# Reshaping a Nanobody Interface on a Phosphate Transporter's Binding Protein

The target is the phosphate ABC transporter substrate-binding protein from *Pseudoalteromonas xiamenensis*, possibly one domain of it. Proteins of this family capture phosphate and deliver it to a transporter in the membrane.

Target: MLLSMSPAVSAEVAVIVHPSNNVALDKAEIERIFLGKSKAFSSGETAIPTNLAAGAATRSEFEDKVLGRTSAQVNAYWAKLVFTGKGTKPKELDSDGQVTEFVAGNVGAIAYVAASSVTGNVKVVATF

The binder is a nanobody, a single antibody domain that makes contact mostly through three loops, CDR1 to CDR3.

Starting nanobody: EVQLVESGGGLVQAGGSLRLSCVASGILSSSTILAWYRQPPGNERDWVATITRGNTTYADSVKGRFTVSRDNAKNTLYLQMNSLEPEDTATYYCWDTKRLIWGQGTLVTVSS

Residues are numbered sequentially along each chain, not by an antibody scheme. The structures here are computer models, and every effect on binding is a prediction drawn from them, not a measurement.

The site centers on the target's edge from K123 to F128, a mostly apolar strand with exposed backbone. Around it lie the loop from V118 to V122, the helix residues A115 and S116, and a loop region holding E12, P19 and N22.

In the starting model, the binder's I33 (CDR1) packed on A115 and V124, while N55 (CDR2) hydrogen-bonded through its side chain to the backbone of V118. In CDR3, T97 paired backbone to backbone with T127, K98 formed a salt bridge with E12, and L100 packed on A126. Framework residues Y37, E44 and W47 added contacts at the edge.

Each trial below was compared with the parent sequence, meaning the best design up to that point.

## Trial 1: N55L/Y58H

Two CDR2 swaps, N55L and Y58H, were made together, and predicted affinity fell sharply. In the parent sequence, N55 hydrogen-bonded to the backbone of V118, and Y58 made only slight contact with N121. The model found no dependable placement for the variant. Leucine cannot make asparagine's hydrogen bond, which may have contributed, but the pair leaves the blame unassigned.

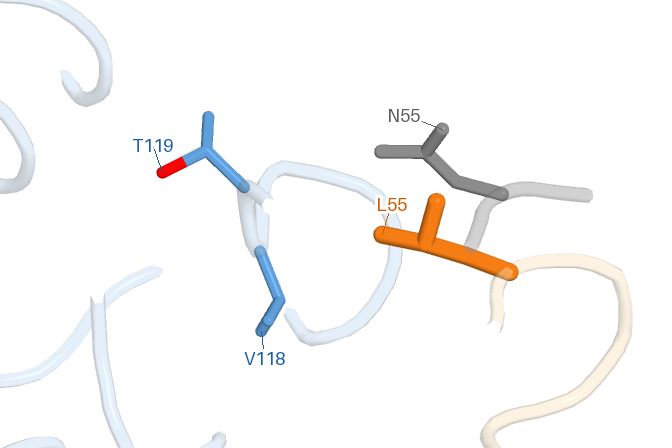
Close-up of N55L beside target residues V118 and T119, with the old side chain gray, the new one orange and the target blue. Here and below, any dashes link polar atoms that lie close in one sampled model; the text counts only contacts that most of the models share.

## Trial 2: K98W

The CDR3 swap K98W made predicted affinity fall steeply. K98 had formed a salt bridge with the target's E12. Tryptophan has no charge to offer that acid and is much bulkier, so a poor fit is a reasonable inference. With no reliable pose for the variant, the new contacts cannot confirm it.

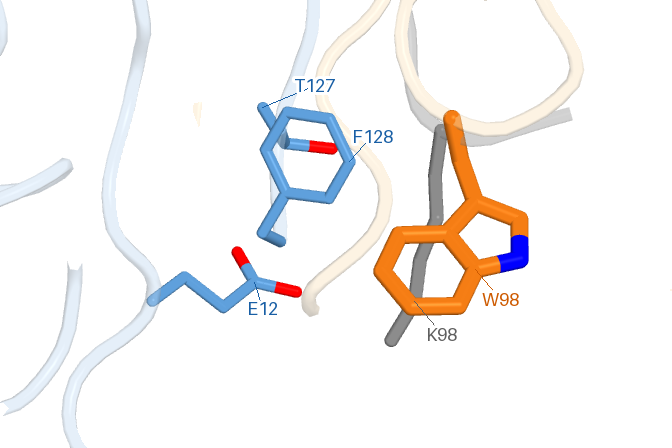
Close-up of K98W with target residues E12, T127 and F128.

## Trial 3: I33R

With I33R in CDR1, predicted affinity again fell by a large margin. I33 had packed on A115 and V124, two apolar target residues. Arginine is long and charged, and probably suits that apolar contact badly. Here too, the variant had no trustworthy modeled pose.

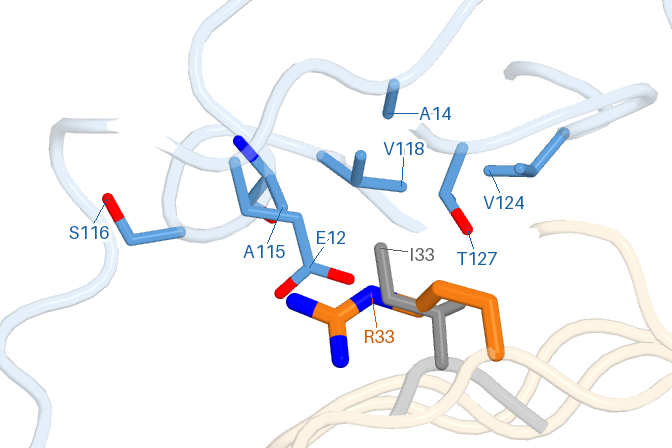
Close-up of I33R with target residues E12, A14, A115, S116, V118, V124 and T127.

## Trial 4: R53D/N55D

R53D and N55D placed two acids in CDR2, and predicted affinity dropped heavily. R53 had made only faint contact with P7 and A8, whereas N55 held its hydrogen bond to the V118 backbone. The swaps removed one positive charge and added two negative ones, a large change that may have mattered. The variant's pose was too uncertain to say which swap did the harm.

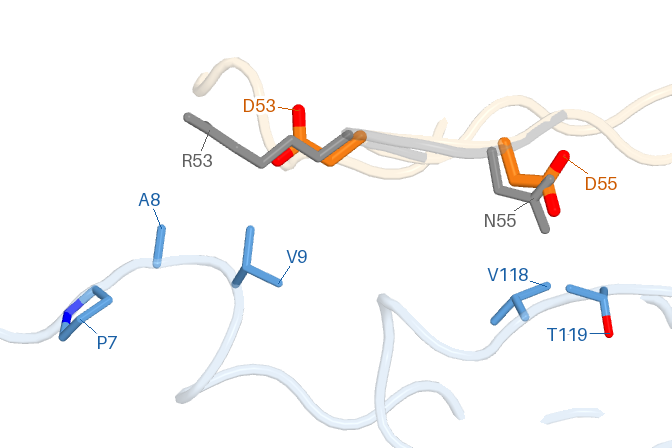
Close-up of N55D and R53D with target residues P7, A8, V9, V118 and T119.

## Trial 5: I33S/N55L

This pair joined I33S in CDR1 to N55L in CDR2, and predicted affinity stayed about level, so the parent sequence was kept. S33 still touched V124 but lost A115. L55 gave up the hydrogen bond to V118 and packed on V118, T119 and G120 instead. The whole pose shifted: T32 gained a hydrogen bond to E12 and Y37 one to the backbone of V23, while E44 lost N22 and T97 lost its packing on V124. The gains and losses may roughly have balanced.

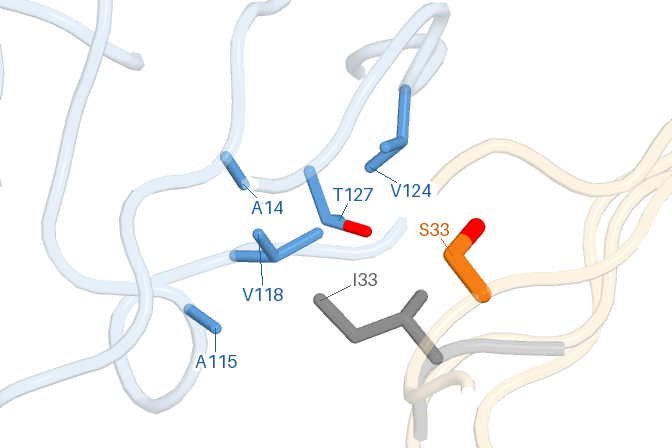
Close-up of I33S with target residues A14, A115, V118, V124 and T127.

## Trial 6: S31N

S31N, in CDR1, left predicted affinity essentially unchanged, and the parent sequence stood. S31 had only grazed E12, and N31 did the same. Both side chains are polar and uncharged, so a small effect at the margin of the interface is unsurprising.

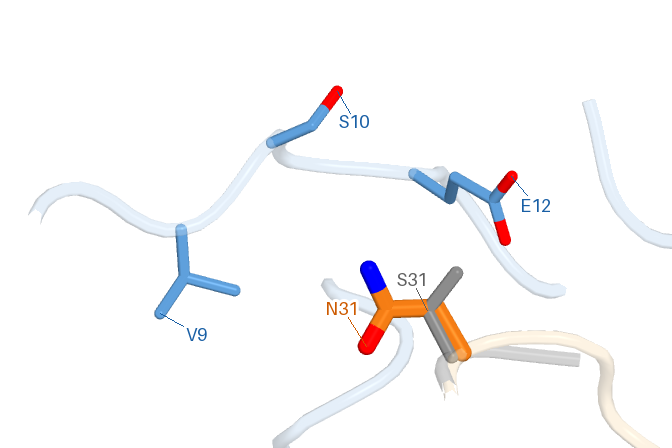
Close-up of S31N with target residues V9, S10 and E12.

## Trial 7: I33P/T97I

I33P in CDR1 was combined with T97I in CDR3, and predicted affinity fell far below the parent sequence. I33 had packed on A115 and V124; T97 had packed on V124 and paired with T127 through its backbone. Proline restricts the backbone, which may have disturbed CDR1. The model gave no convincing pose, so the two effects cannot be separated.

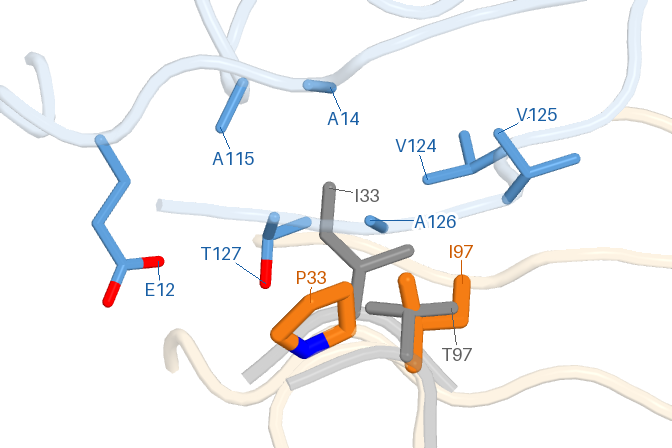
Close-up of T97I and I33P, laid onto the earlier design's pose, with target residues E12, A14, A115, V124, V125, A126 and T127.

## Trial 8: G54R

Changing G54 to arginine in CDR2 raised predicted affinity, and G54R was carried forward into the parent sequence. G54 had made no lasting contact with the target. R54 reached S116, but only lightly. Its long, charged side chain offers reach that glycine lacks, though so slight a contact does not fully explain the gain.

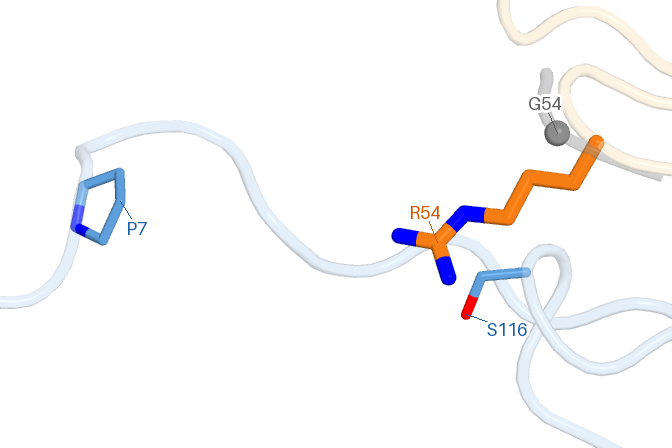
Close-up of G54R with target residues P7 and S116.

## Trial 9: N55S

N55S, tested alone in CDR2, sent predicted affinity down sharply. N55 had hydrogen-bonded to the backbone of V118, and S55 merely brushed that residue. Serine is polar too, but shorter, and probably fell short of the bond. I33 also lost its packing on A115.

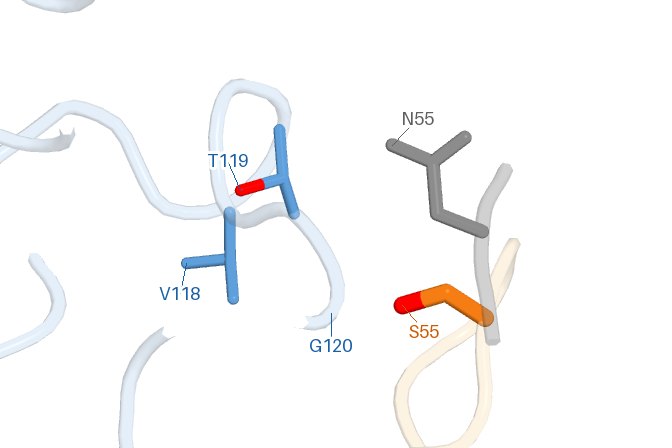
Close-up of N55S with target residues V118, T119 and G120.

## Trial 10: S31R/Y58F

With S31R in CDR1 and Y58F in CDR2, predicted affinity held about steady, and neither swap was kept. R31 touched V9 and E12 only lightly, much as S31 had touched E12. F58 stayed in the same marginal contact with N121 as Y58. Both positions seem to lie at the fringe, where even a new charge changed little.

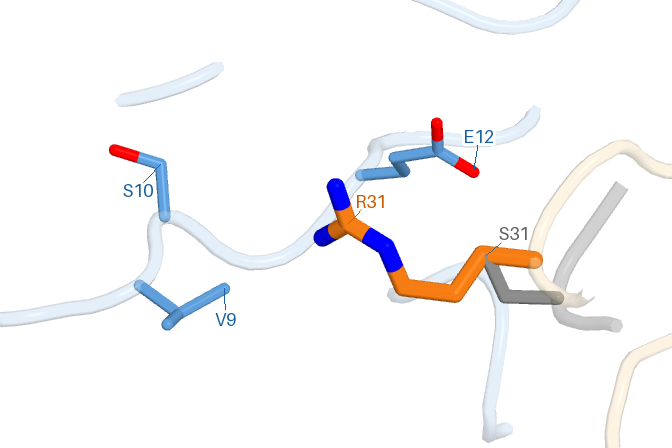
Close-up of S31R with target residues V9, S10 and E12.

## Trial 11: T50Q/L100Q

T50Q in CDR2 and L100Q in CDR3 were made together; predicted affinity rose, and both swaps joined the parent sequence. T50 had made no steady contact, while Q50 hydrogen-bonded to the backbone of V122 and V124 and packed on K123 and V124. Q100 kept L100's packing on A126, added F128, and hydrogen-bonded to the backbone of T127. Glutamine's long polar side chain plausibly suits this exposed backbone, though the pair does not show which swap mattered more.

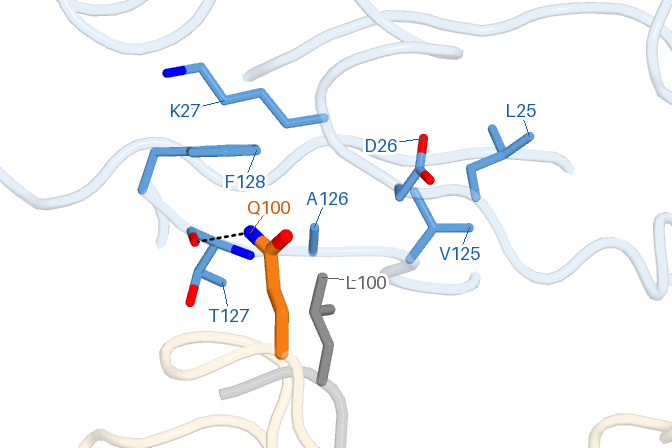
Close-up of L100Q with target residues L25, D26, K27, V125, A126, T127 and F128.

## Trial 12: T97S

For T97S in CDR3, predicted affinity came out about equal, and T97 was retained. S97 lost the packing on V124 and A126 but kept its hydrogen bonds to T127, both backbone and side chain. Serine lacks threonine's methyl group but shares its hydroxyl, which fits that pattern. Other contacts were gained and lost nearby.

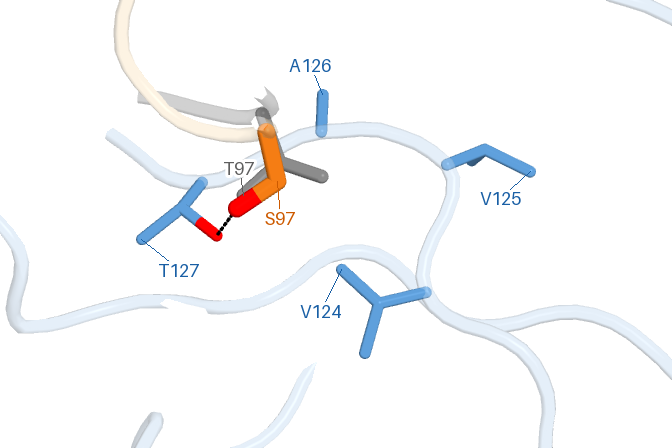
Close-up of T97S with target residues V124, V125, A126 and T127.

## Trial 13: N55L/T57V

N55L and T57V, both in CDR2, brought a large fall in predicted affinity. L55 kept T119 but lost G120. V57 still packed on G120 but lost the side-chain hydrogen bond to its backbone, which valine cannot make. Q100 also turned from the backbone of T127 to that of K27. The loss of polar contact is a likely factor, shared between the swaps.

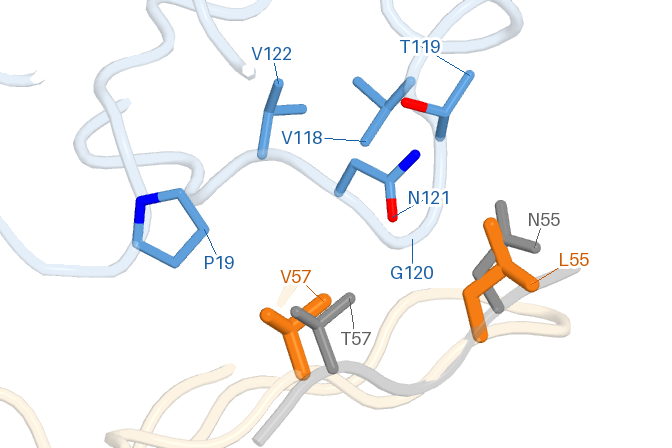
Close-up of T57V and N55L with target residues P19, V118, T119, G120, N121 and V122.

## Trial 14: I33L/N55L

I33L in CDR1 came with N55L in CDR2, and predicted affinity fell heavily. I33 had packed on V124, and N55 on T119 and G120. Leucine is as apolar as isoleucine, so lost greasiness at 33 does not explain the result. Without a dependable pose, the cause stays open.

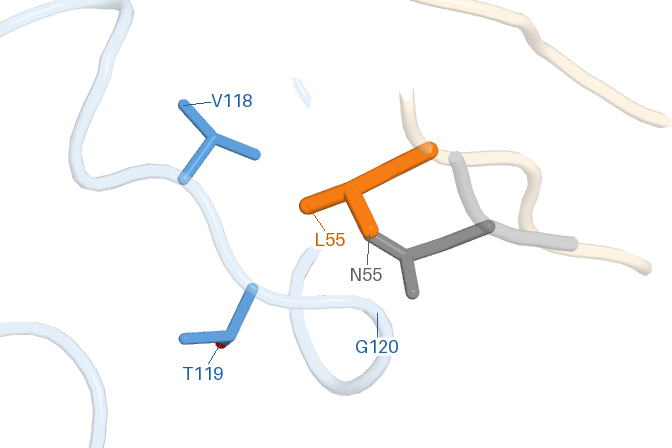
Close-up of N55L with target residues V118, T119 and G120.

## Trial 15: R53S/K98L

R53S in CDR2 and K98L in CDR3 together raised predicted affinity, and both entered the parent sequence. Position 53 had no steady contact before or after. K98 had held its salt bridge with E12; L98 gave that up and packed on E12, T127 and F128, keeping its backbone hydrogen bond to T127. The added apolar contact may outweigh the lost charge pair, but R53S was never tested separately.

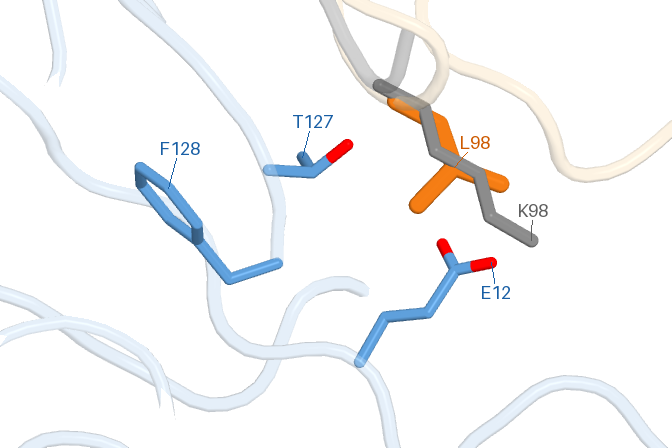
Close-up of K98L with target residues E12, T127 and F128.

## Trial 16: N55S/L98K

N55S in CDR2 was paired with L98K in CDR3, and predicted affinity fell far below the parent sequence. S55 lost the hydrogen bond to V118 and only skimmed G120. K98 regained the salt bridge with E12 but lost its packing on T127 and F128. N55S had been strongly unfavorable alone in an earlier parent, so the share owed to L98K is unclear.

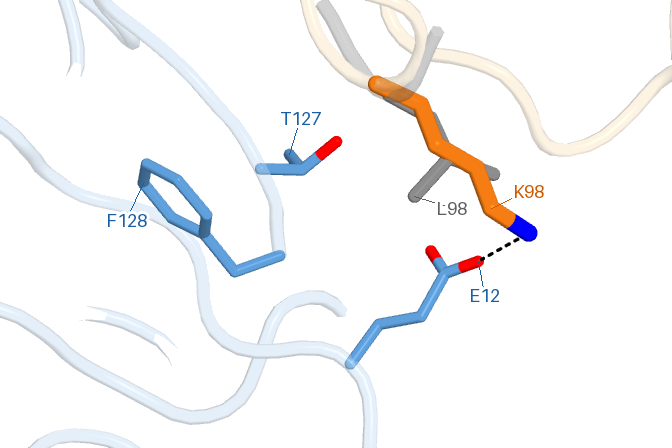
Close-up of L98K with target residues E12, T127 and F128.

## The final design

The best design was the parent sequence left standing after Trial 16, carrying T50Q, R53S, G54R, K98L and L100Q. Its predicted affinity was far above the start, and its interface was modeled with confidence.

Final nanobody: EVQLVESGGGLVQAGGSLRLSCVASGILSSSTILAWYRQPPGNERDWVAQITSRNTTYADSVKGRFTVSRDNAKNTLYLQMNSLEPEDTATYYCWDTLRQIWGQGTLVTVSS

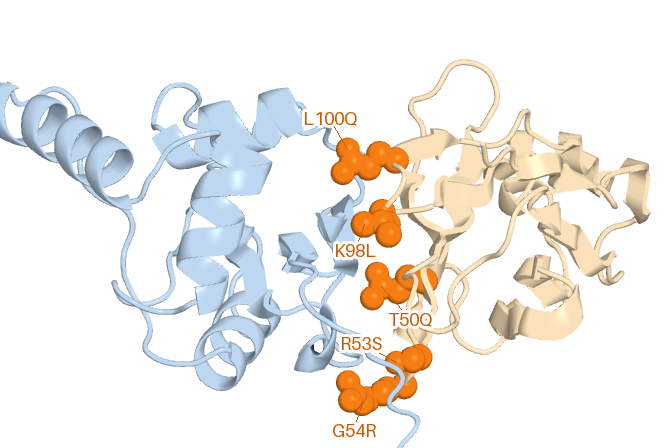
The whole final complex, with the target pale blue, the binder pale orange and the side chains that differ from the start shown as orange spheres.

## What this target wants from a binder

The predictions favor a binder that reads the target's exposed backbone with polar side chains and covers its apolar patches with modest, uncharged ones.

In CDR2, N55 is the clearest case: serine was strongly unfavorable alone, and leucine did no better than hold level, and then only beside I33S. Q50 and T57 add hydrogen bonds to the backbone at V122, V124 and G120, though neither was isolated. R54 was favored alone, and in the final model it hydrogen-bonds to the backbone of S116.

In CDR3, position 97 suits a small side chain with a hydroxyl, since threonine and serine scored alike. Position 98 appears to prefer leucine's apolar packing to lysine's salt bridge, with the doubt that leucine arrived alongside R53S; tryptophan is best avoided. Glutamine at 100 looks useful, again on paired evidence.

In CDR1, position 33 faces V124, and arginine there is best avoided. Serine was tolerated in one pair, so the need for isoleucine is not absolute. Positions 31 and 58 offer little leverage.